A tryptophan sits on the surface of thioredoxin, just ahead of the two cysteines this protein uses to reduce disulfides. Its broad ring, with the neighbouring loops and helices, forms the site for a 71-residue helical minibinder.

Target sequence: MSIHIKDSEDLNTRLSDAGDKLVVIDFMATWCGPCKVVGPKLDEIANEMADSIVVLKVDVDECEEIATEYNINTMPTFVFVKNKKTLEQFSGANVEKLRTTILKHK

Starting binder: DEEAQRLAEAFDEPELEPLKGFQMRIARRKFELDLRRGAGGLSPAEILARYERRVAEIEALHDIIFRRVRQ

Modelled complex:
Amino acid sequence: MSIHIKDSEDLNTRLSDAGDKLVVIDFMATWCGPCKVVGPKLDEIANEMADSIVVLKVDVDECEEIATEYNINTMPTFVFVKNKKTLEQFSGANVEKLRTTILKHK
Amino acid sequence: DEEAQRLAEAFDEPELEPLKGFQMRIARRKFELDLRRGAGGLSPAEILARYERRVAEIEALHDIIFRRVRQ
């Protein structure tokens, strides 16, 4: 269960609505093959841990302002946020690293 | 060149053009933002130089990627 972000205001609202849950921001693009592979796997993890995490999807072509603010230079890039504080950020379609990082911070 | 290798392994050739385009657009947007709100006391000339350096880095990165794909 993931939420597609429309703009910076939407992102800020969703970060606030998440409460104490871990937020995983998935920076992606529709032309990005690795994003298409890892995105559904992240959705599966989110469904398994729905009480603990929220997944937000940011299309970098639709939300260039957000991508600029987070200094995104490649995709997929995952940013881990809790209580409005960035905990970690990494790039690449490594599902195991994604899972272990989620478990670390949830 | 480690970055070039990772990108060459992660992306297929048709995806490289959109990737480069994205990186260039983010670099331009960062430059425009830095000019508008300032960047840690840098002069406009220094902000321009930072942008030009980033553009050169993106060009060099994709030149390396392109050569690896063609081999």

The binder's second helix makes most of the contacts, running from the target's Trp31, past a hydrophobic patch around Ile72 and Met75, to an acidic stretch around Glu64. Every mutation is in the binder, and each variant is built on and compared with the best design so far. All structures and binding effects here are model predictions, and experiments could show something different.

What does A10V do, where the binder's first helix grazes the target's Pro34 with an alanine?

Result: The variant is predicted to bind worse, so alanine stays. Valine does pack against Pro34, but its branched side chain suits helices poorly, which may outweigh the contact.

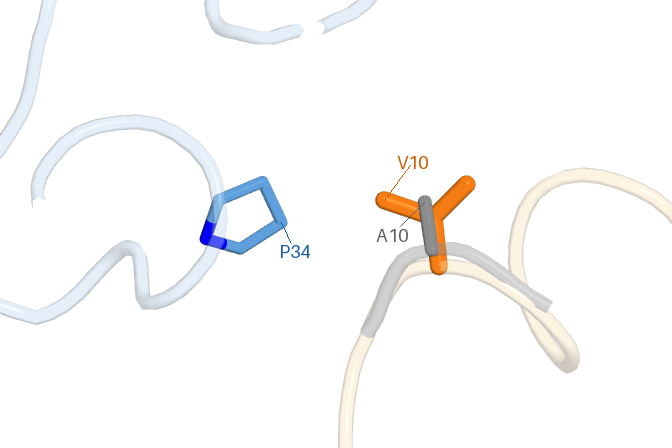
A10V beside the target's Pro34, with the old side chain in gray, the new one in orange and the target in blue. Here and below, any dashes link polar atoms that lie close in one sampled model; the text goes by what most predictions agree on, which may be fewer bonds.

How do F22V, R25L, I26L and K30L fare together? On the target, Phe22 lies against Val60, Ala67, Ile72, Asn73 and Met75, Arg25 pairs with Asp61 and Glu64, Ile26 meets Ala67 and Thr68, and Lys30 brushes Thr68.

Result: This combination underperforms badly in silico and is dropped. No reliable binding pose emerges. Losing both the central ring and the salt bridges is a plausible cause.

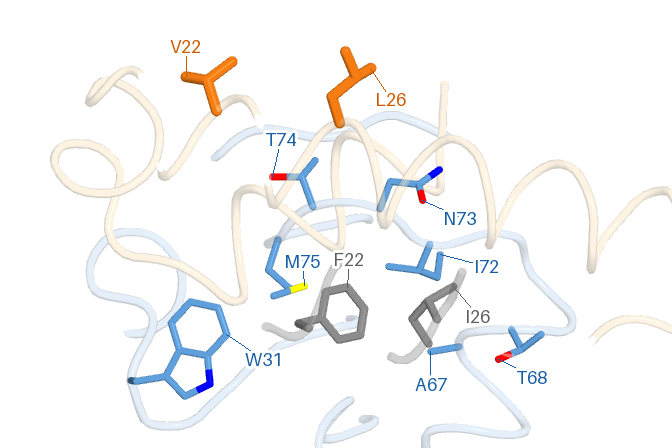
F22V and I26L laid onto the earlier design's pose, near the target's Ala67, Thr68, Ile72 and Met75.

What about F11V? Phe11, in a binder loop, rests on the target's Trp31, Cys32 and Pro34.

Result: Predicted binding is far worse, and phenylalanine stays. Val11 keeps no steady contact with the target, probably because it is too short to reach the surface the ring covered.

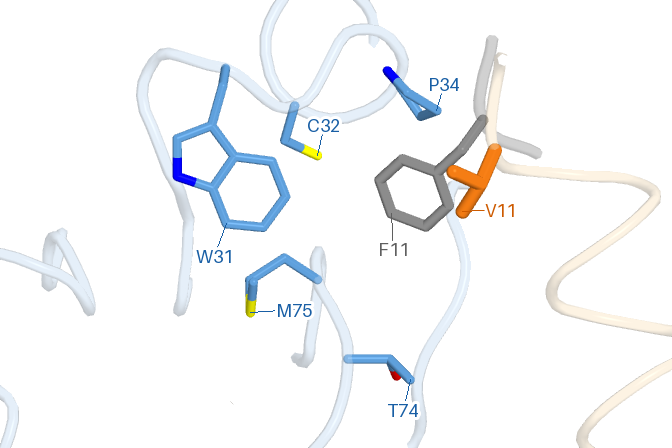
F11V with the target's Trp31, Cys32, Pro34, Thr74 and Met75.

What happens with R25Y alone, at the arginine that forms salt bridges to the target's Asp61 and Glu64?

Result: The variant is predicted to bind much worse and is set aside. The model cannot place it with confidence. Tyrosine offers these carboxylates no positive charge, which suggests that the pairing helps anchor the helix.

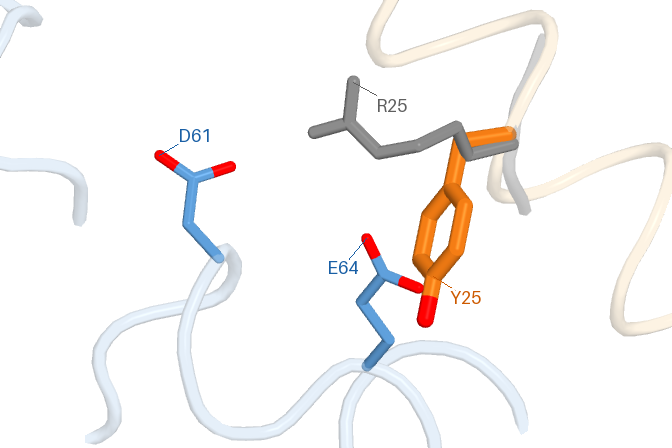
R25Y laid onto the earlier design's pose, beside the target's Asp61 and Glu64.

Does L33M matter, given that the binder's Leu33 only skims the target's Glu69?

Result: Predicted binding holds level, and leucine stays. Methionine packs against Glu69, but a nonpolar touch on a charged residue at the rim is probably worth little.

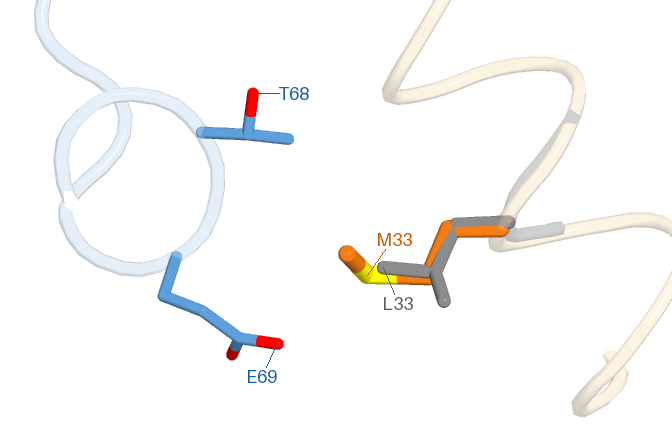
L33M near the target's Thr68 and Glu69.

What comes of P18K, which replaces a proline that leans on the target's Trp31 from early in the second helix?

Result: It outperforms in silico and becomes the best design so far. Lys18 still packs on Trp31. The binder's Leu19 gains the target's Thr74 and Ile26 gains Glu64, while Phe11 slips off Trp31. Lysine may suit the tryptophan by laying its long chain along the ring, and removing proline may let the helix settle differently.

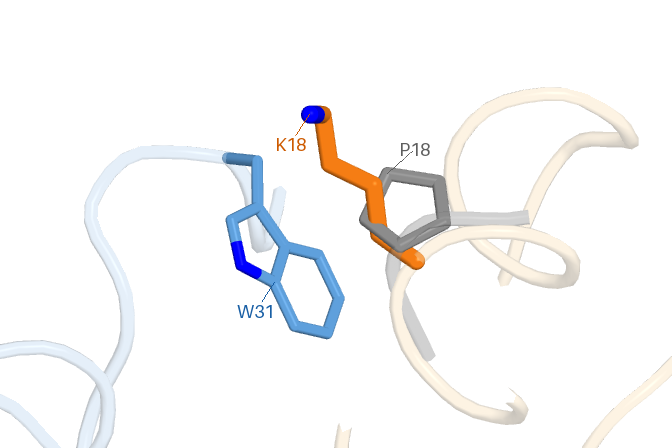
P18K against the target's Trp31.

What is the effect of K30R, at a lysine in light contact with the target's Thr68 and Asn71?

Result: The prediction scarcely moves, so the mutation is not adopted here. Arg30 packs on Thr68 and hydrogen-bonds to its backbone. Such an exposed bond may do little more than replace one to water.

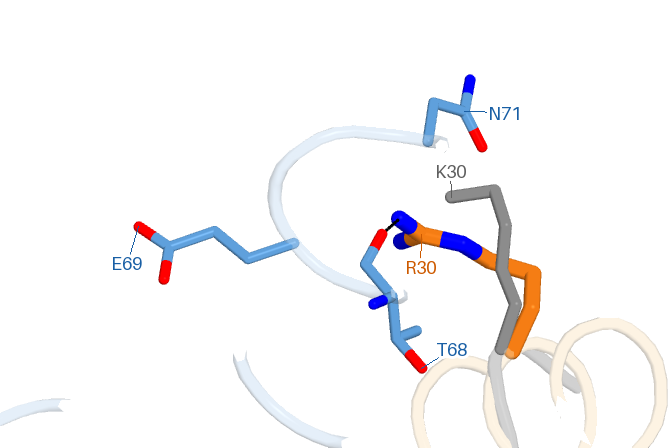
K30R with the target's Thr68, Glu69 and Asn71.

How does the helix respond to L19M, F22L, R25K and I26M? Leu19 touches the target's Trp31 and Thr74, Phe22 covers the hydrophobic patch, Arg25 holds Asp61 and Glu64, and Ile26 meets Glu64, Ala67 and Thr68.

Result: The variant is predicted to bind worse and is not kept. Met19 preserves its contacts, but Leu22 loses Ala67, Ile72 and Asn73 while picking up Trp31. Lys25 pairs only with Glu64, and Met26 lets go of Thr68. These conservative swaps may add up to a looser fit.

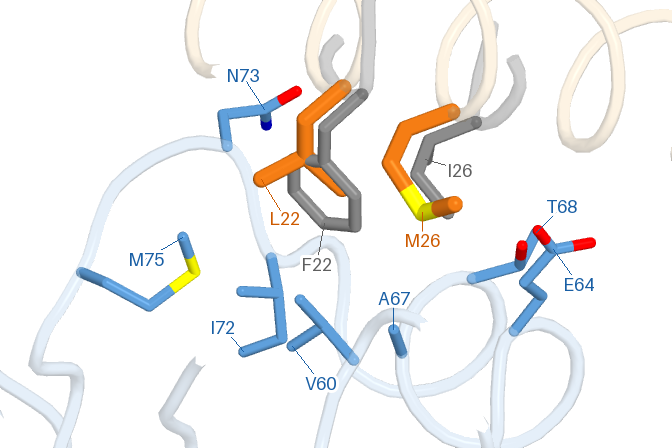
F22L and I26M near the target's Val60, Glu64, Ala67, Ile72 and Met75.

What follows from A10K, F22Y, I26N and L33A? The binder's Ala10 and Leu33 graze the target's Pro34 and Thr68 respectively, while Phe22 sits on the patch and Ile26 on Glu64, Ala67 and Thr68.

Result: This set underperforms in silico and is discarded. Tyr22 keeps the ring's contacts and adds a hydrogen bond to the backbone of Ile72. Asn26 trades its packing for a bond to Thr68, Lys10 makes only glancing contact, and Ala33 has no steady partner. The new bonds may not repay the cost of shedding water, though no one mutation can be blamed.

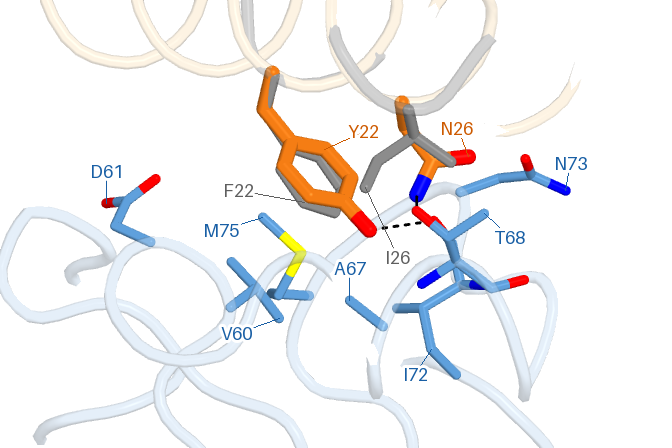
F22Y and I26N near the target's Val60, Ala67, Thr68, Ile72 and Met75.

What do F11W, K18I, I26F and R29M do together? Phe11 contacts the target's Cys32 and Pro34, Lys18 its Trp31, and Ile26 its Glu64, Ala67 and Thr68. Arg29 touches Thr68 and forms a salt bridge with Glu64.

Result: Predicted binding falls sharply, and none is retained. Trp11 adds Trp31, Ile18 stays on it, Phe26 reaches Asn71 and Ile72, and Met29 touches Glu64 without the charge. Meanwhile the binder's Glu15, Leu19 and Phe22 each lose a contact, so the larger rings may be nudging the helix out of place.

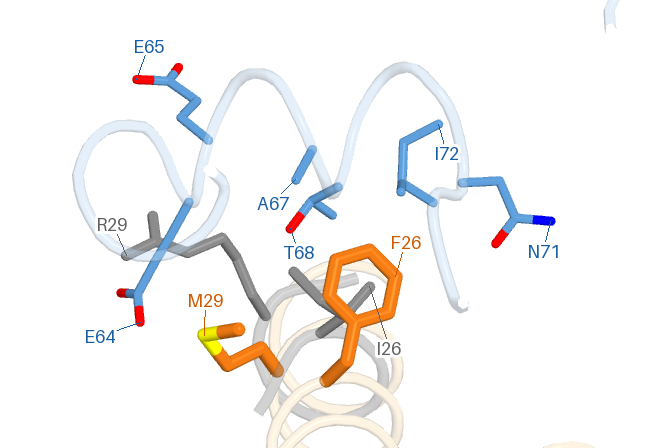
I26F and R29M near the target's Glu64, Ala67, Thr68, Asn71 and Ile72.

And R29V by itself, at the arginine that packs on the target's Glu64 and Thr68 and pairs with Glu64?

Result: The variant performs about the same in silico and is not taken forward. Val29 touches only Thr68. The lost salt bridge seems dispensable, perhaps because the binder's Arg25 already serves Glu64.

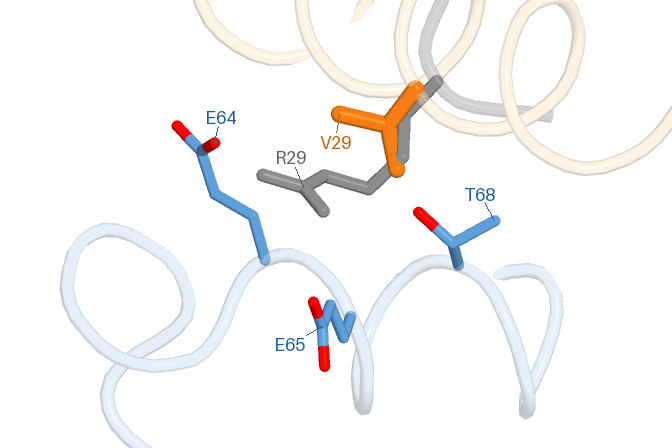
R29V with the target's Glu64, Glu65 and Thr68.

Where do L7V, F11Y, E15W and L33A lead? The binder's Leu7 and Leu33 brush the target's Thr74 and Thr68, and Phe11 lies on Cys32 and Pro34. Glu15 packs on Trp31 and hydrogen-bonds to the backbone of Gly33.

Result: Binding is predicted to be far worse, so the set is dropped. Trp15 covers Trp31, Cys32 and Pro34 but loses the Gly33 bond. Tyr11 shifts to Trp31 and bonds to the backbone of Met75, while Val7 and Ala33 contribute little contact. The two rings may be competing for one surface.

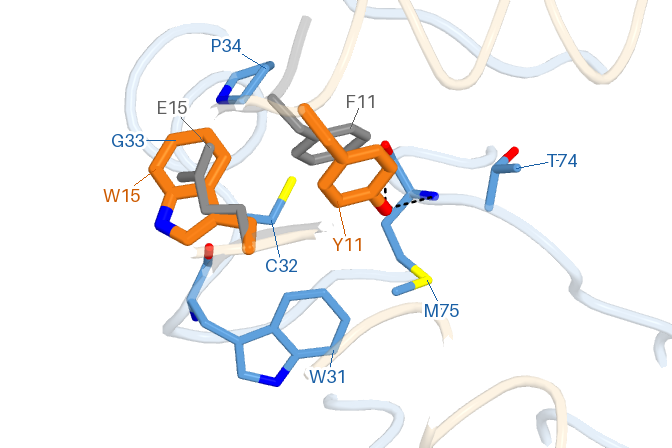
E15W and F11Y around the target's Trp31, Cys32, Gly33, Pro34 and Met75.

What if F11V, E15I, I26F and K30I are combined? Phe11 and Glu15 hold the target's stretch from Trp31 to Pro34, Ile26 rests on Glu64, Ala67 and Thr68, and Lys30 skims Thr68 and Asn71.

Result: The variant underperforms by a wide margin in silico and goes no further. Its position on the target is uncertain. F11V was very costly alone and could account for much of this.

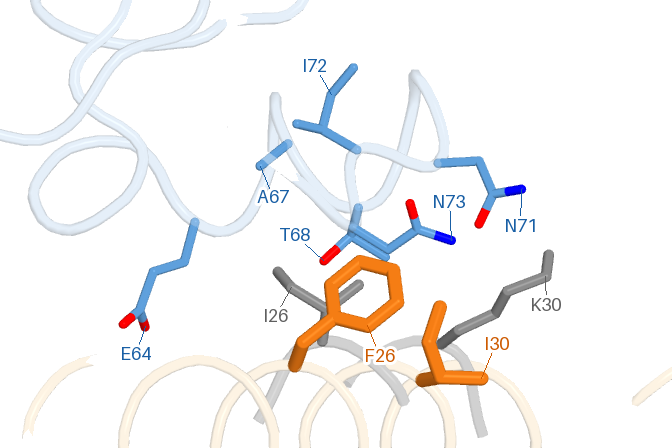
I26F and K30I with the target's Glu64, Ala67, Thr68, Asn71 and Ile72.

How do I26T, R29V, K30R and I65T work as a group? Ile26, Arg29 and Lys30 all face the target's Thr68, with Ile26 also on Glu64 and Ala67 and Arg29 paired with Glu64. The binder's Ile65, in its third helix, has no steady target contact.

Result: The variant is predicted to bind better, and all four mutations are carried forward. Thr26 touches the target only lightly, Val29 packs on Glu65 and Thr68, and Arg30 hydrogen-bonds to Asn71 and the backbone of Thr68. Thr65 remains off the interface. R29V and K30R were each neutral alone, so the gain may come from the threonines or from the combination, with smaller neighbours perhaps letting Arg30 settle in.

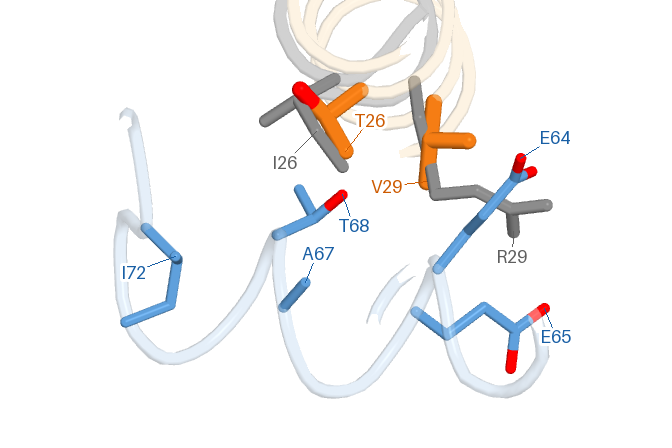
I26T and R29V near the target's Glu64, Glu65, Ala67, Thr68 and Ile72.

What does Q23Y change, at a glutamine that hydrogen-bonds to the backbone of the target's Asn73?

Result: Predicted binding gets worse, and glutamine stays. Tyr23 keeps the backbone bond and packs on Asn73, but the binder's Phe22 and Arg54 both lose their contacts with that residue. The ring probably crowds them out.

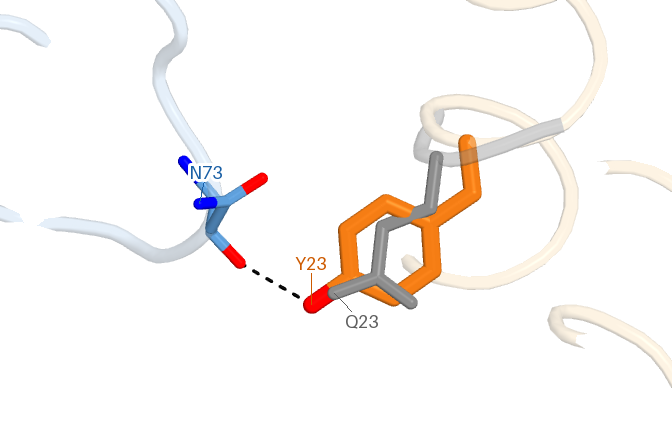
Q23Y beside the target's Asn73.

How about L7T, L19R, Q23F and R25K? On the target, Leu7 grazes Thr74, Leu19 packs on Trp31, Gln23 bonds to Asn73, and Arg25 bridges to Asp61 and Glu64.

Result: The model predicts much worse binding, and the set is left behind. No dependable pose is found. A charge at the nonpolar position 19 and a ring unable to hydrogen-bond at 23 are both possible causes.

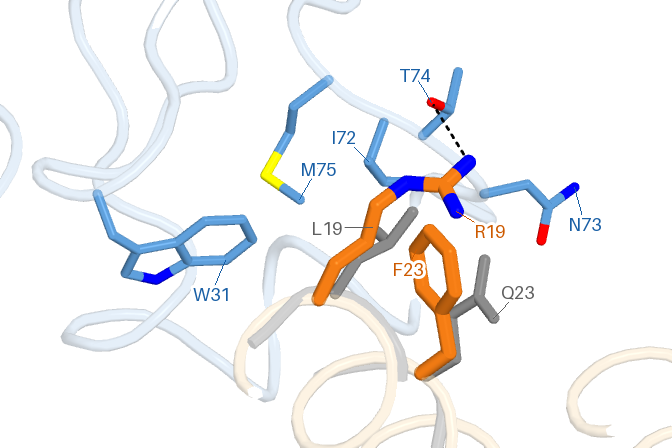
L19R and Q23F with the target's Trp31, Asn73, Thr74 and Met75.

What do L7R, E15M, L19Y and R30K bring? Leu7 skims the target's Thr74, Glu15 and Leu19 lie on Trp31, Glu15 also bonds to Gly33, and Arg30 bonds to Thr68 and Asn71.

Result: The variant underperforms heavily in silico and is not adopted. Tyr19 adds packing on Thr74 and Met75 and a bond to Thr74, while Arg7 only grazes Asn73. Met15 and Lys30 lose their predecessors' hydrogen bonds, and the binder's Gln23 and Arg54 both release Asn73. The added packing seems a poor trade for that polar network.

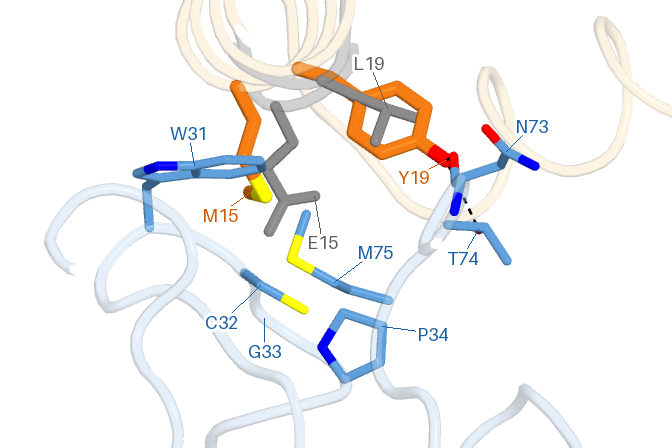
L19Y and E15M near the target's Trp31, Cys32, Gly33, Thr74 and Met75.

What does L33M do in this background, where the binder's Leu33 lightly touches the target's Thr68?

Result: Predicted binding is essentially unchanged, so leucine remains. Met33 packs on Thr68 and Glu69, but this edge of the site again seems indifferent to the extra contact.

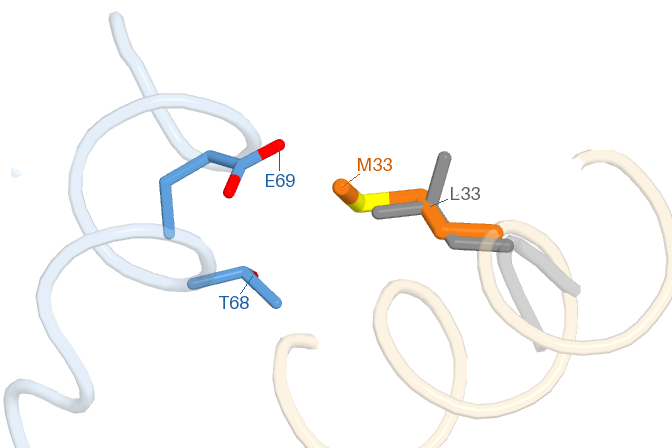
L33M beside the target's Thr68 and Glu69.

The best design overall carries P18K, I26T, R29V, K30R and I65T. It is predicted to bind far better than the starting binder, with a confidently modelled interface.

Final binder: DEEAQRLAEAFDEPELEKLKGFQMRTARVRFELDLRRGAGGLSPAEILARYERRVAEIEALHDITFRRVRQ

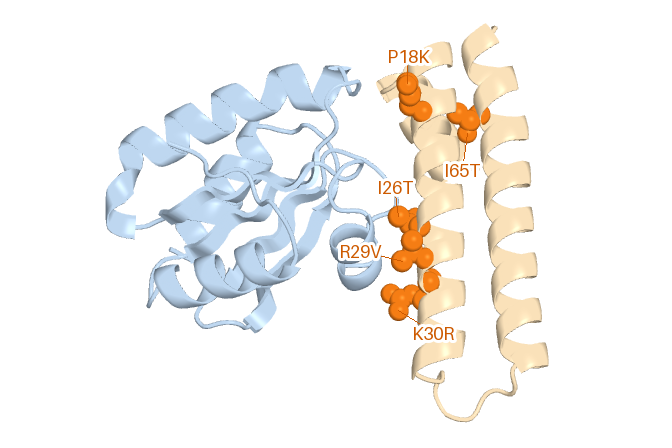
The final complex, with thioredoxin in pale blue, the binder in pale orange and the side chains that differ from the start as orange spheres.

Around the target's Trp31 and Pro34, the predictions favor a binder with phenylalanine at 11, lysine rather than proline at 18, and alanine rather than valine at 10. The best design also keeps Leu19 on the tryptophan and Glu15 bonded to the Gly33 backbone. In the middle of the site, the binder's Phe22 covers the hydrophobic patch, while Gln23 and Arg54 hold the target's Asn73. Arg25 supplies the positive charge for Asp61 and Glu64. Near the target's Thr68, the favored arrangement is small side chains at 26 and 29 beside a hydrogen-bonding Arg30, a benefit seen only as a group that includes I65T.

The predictions argue against shrinking Phe11 to valine and against tyrosine at 23 or 25. Variants that replace Glu15 or Phe22, or put phenylalanine at 26, also fare worse, though always alongside other mutations. Extra packing at the rim brings no predicted gain, and a new contact is best judged by whether the existing anchors stay in place.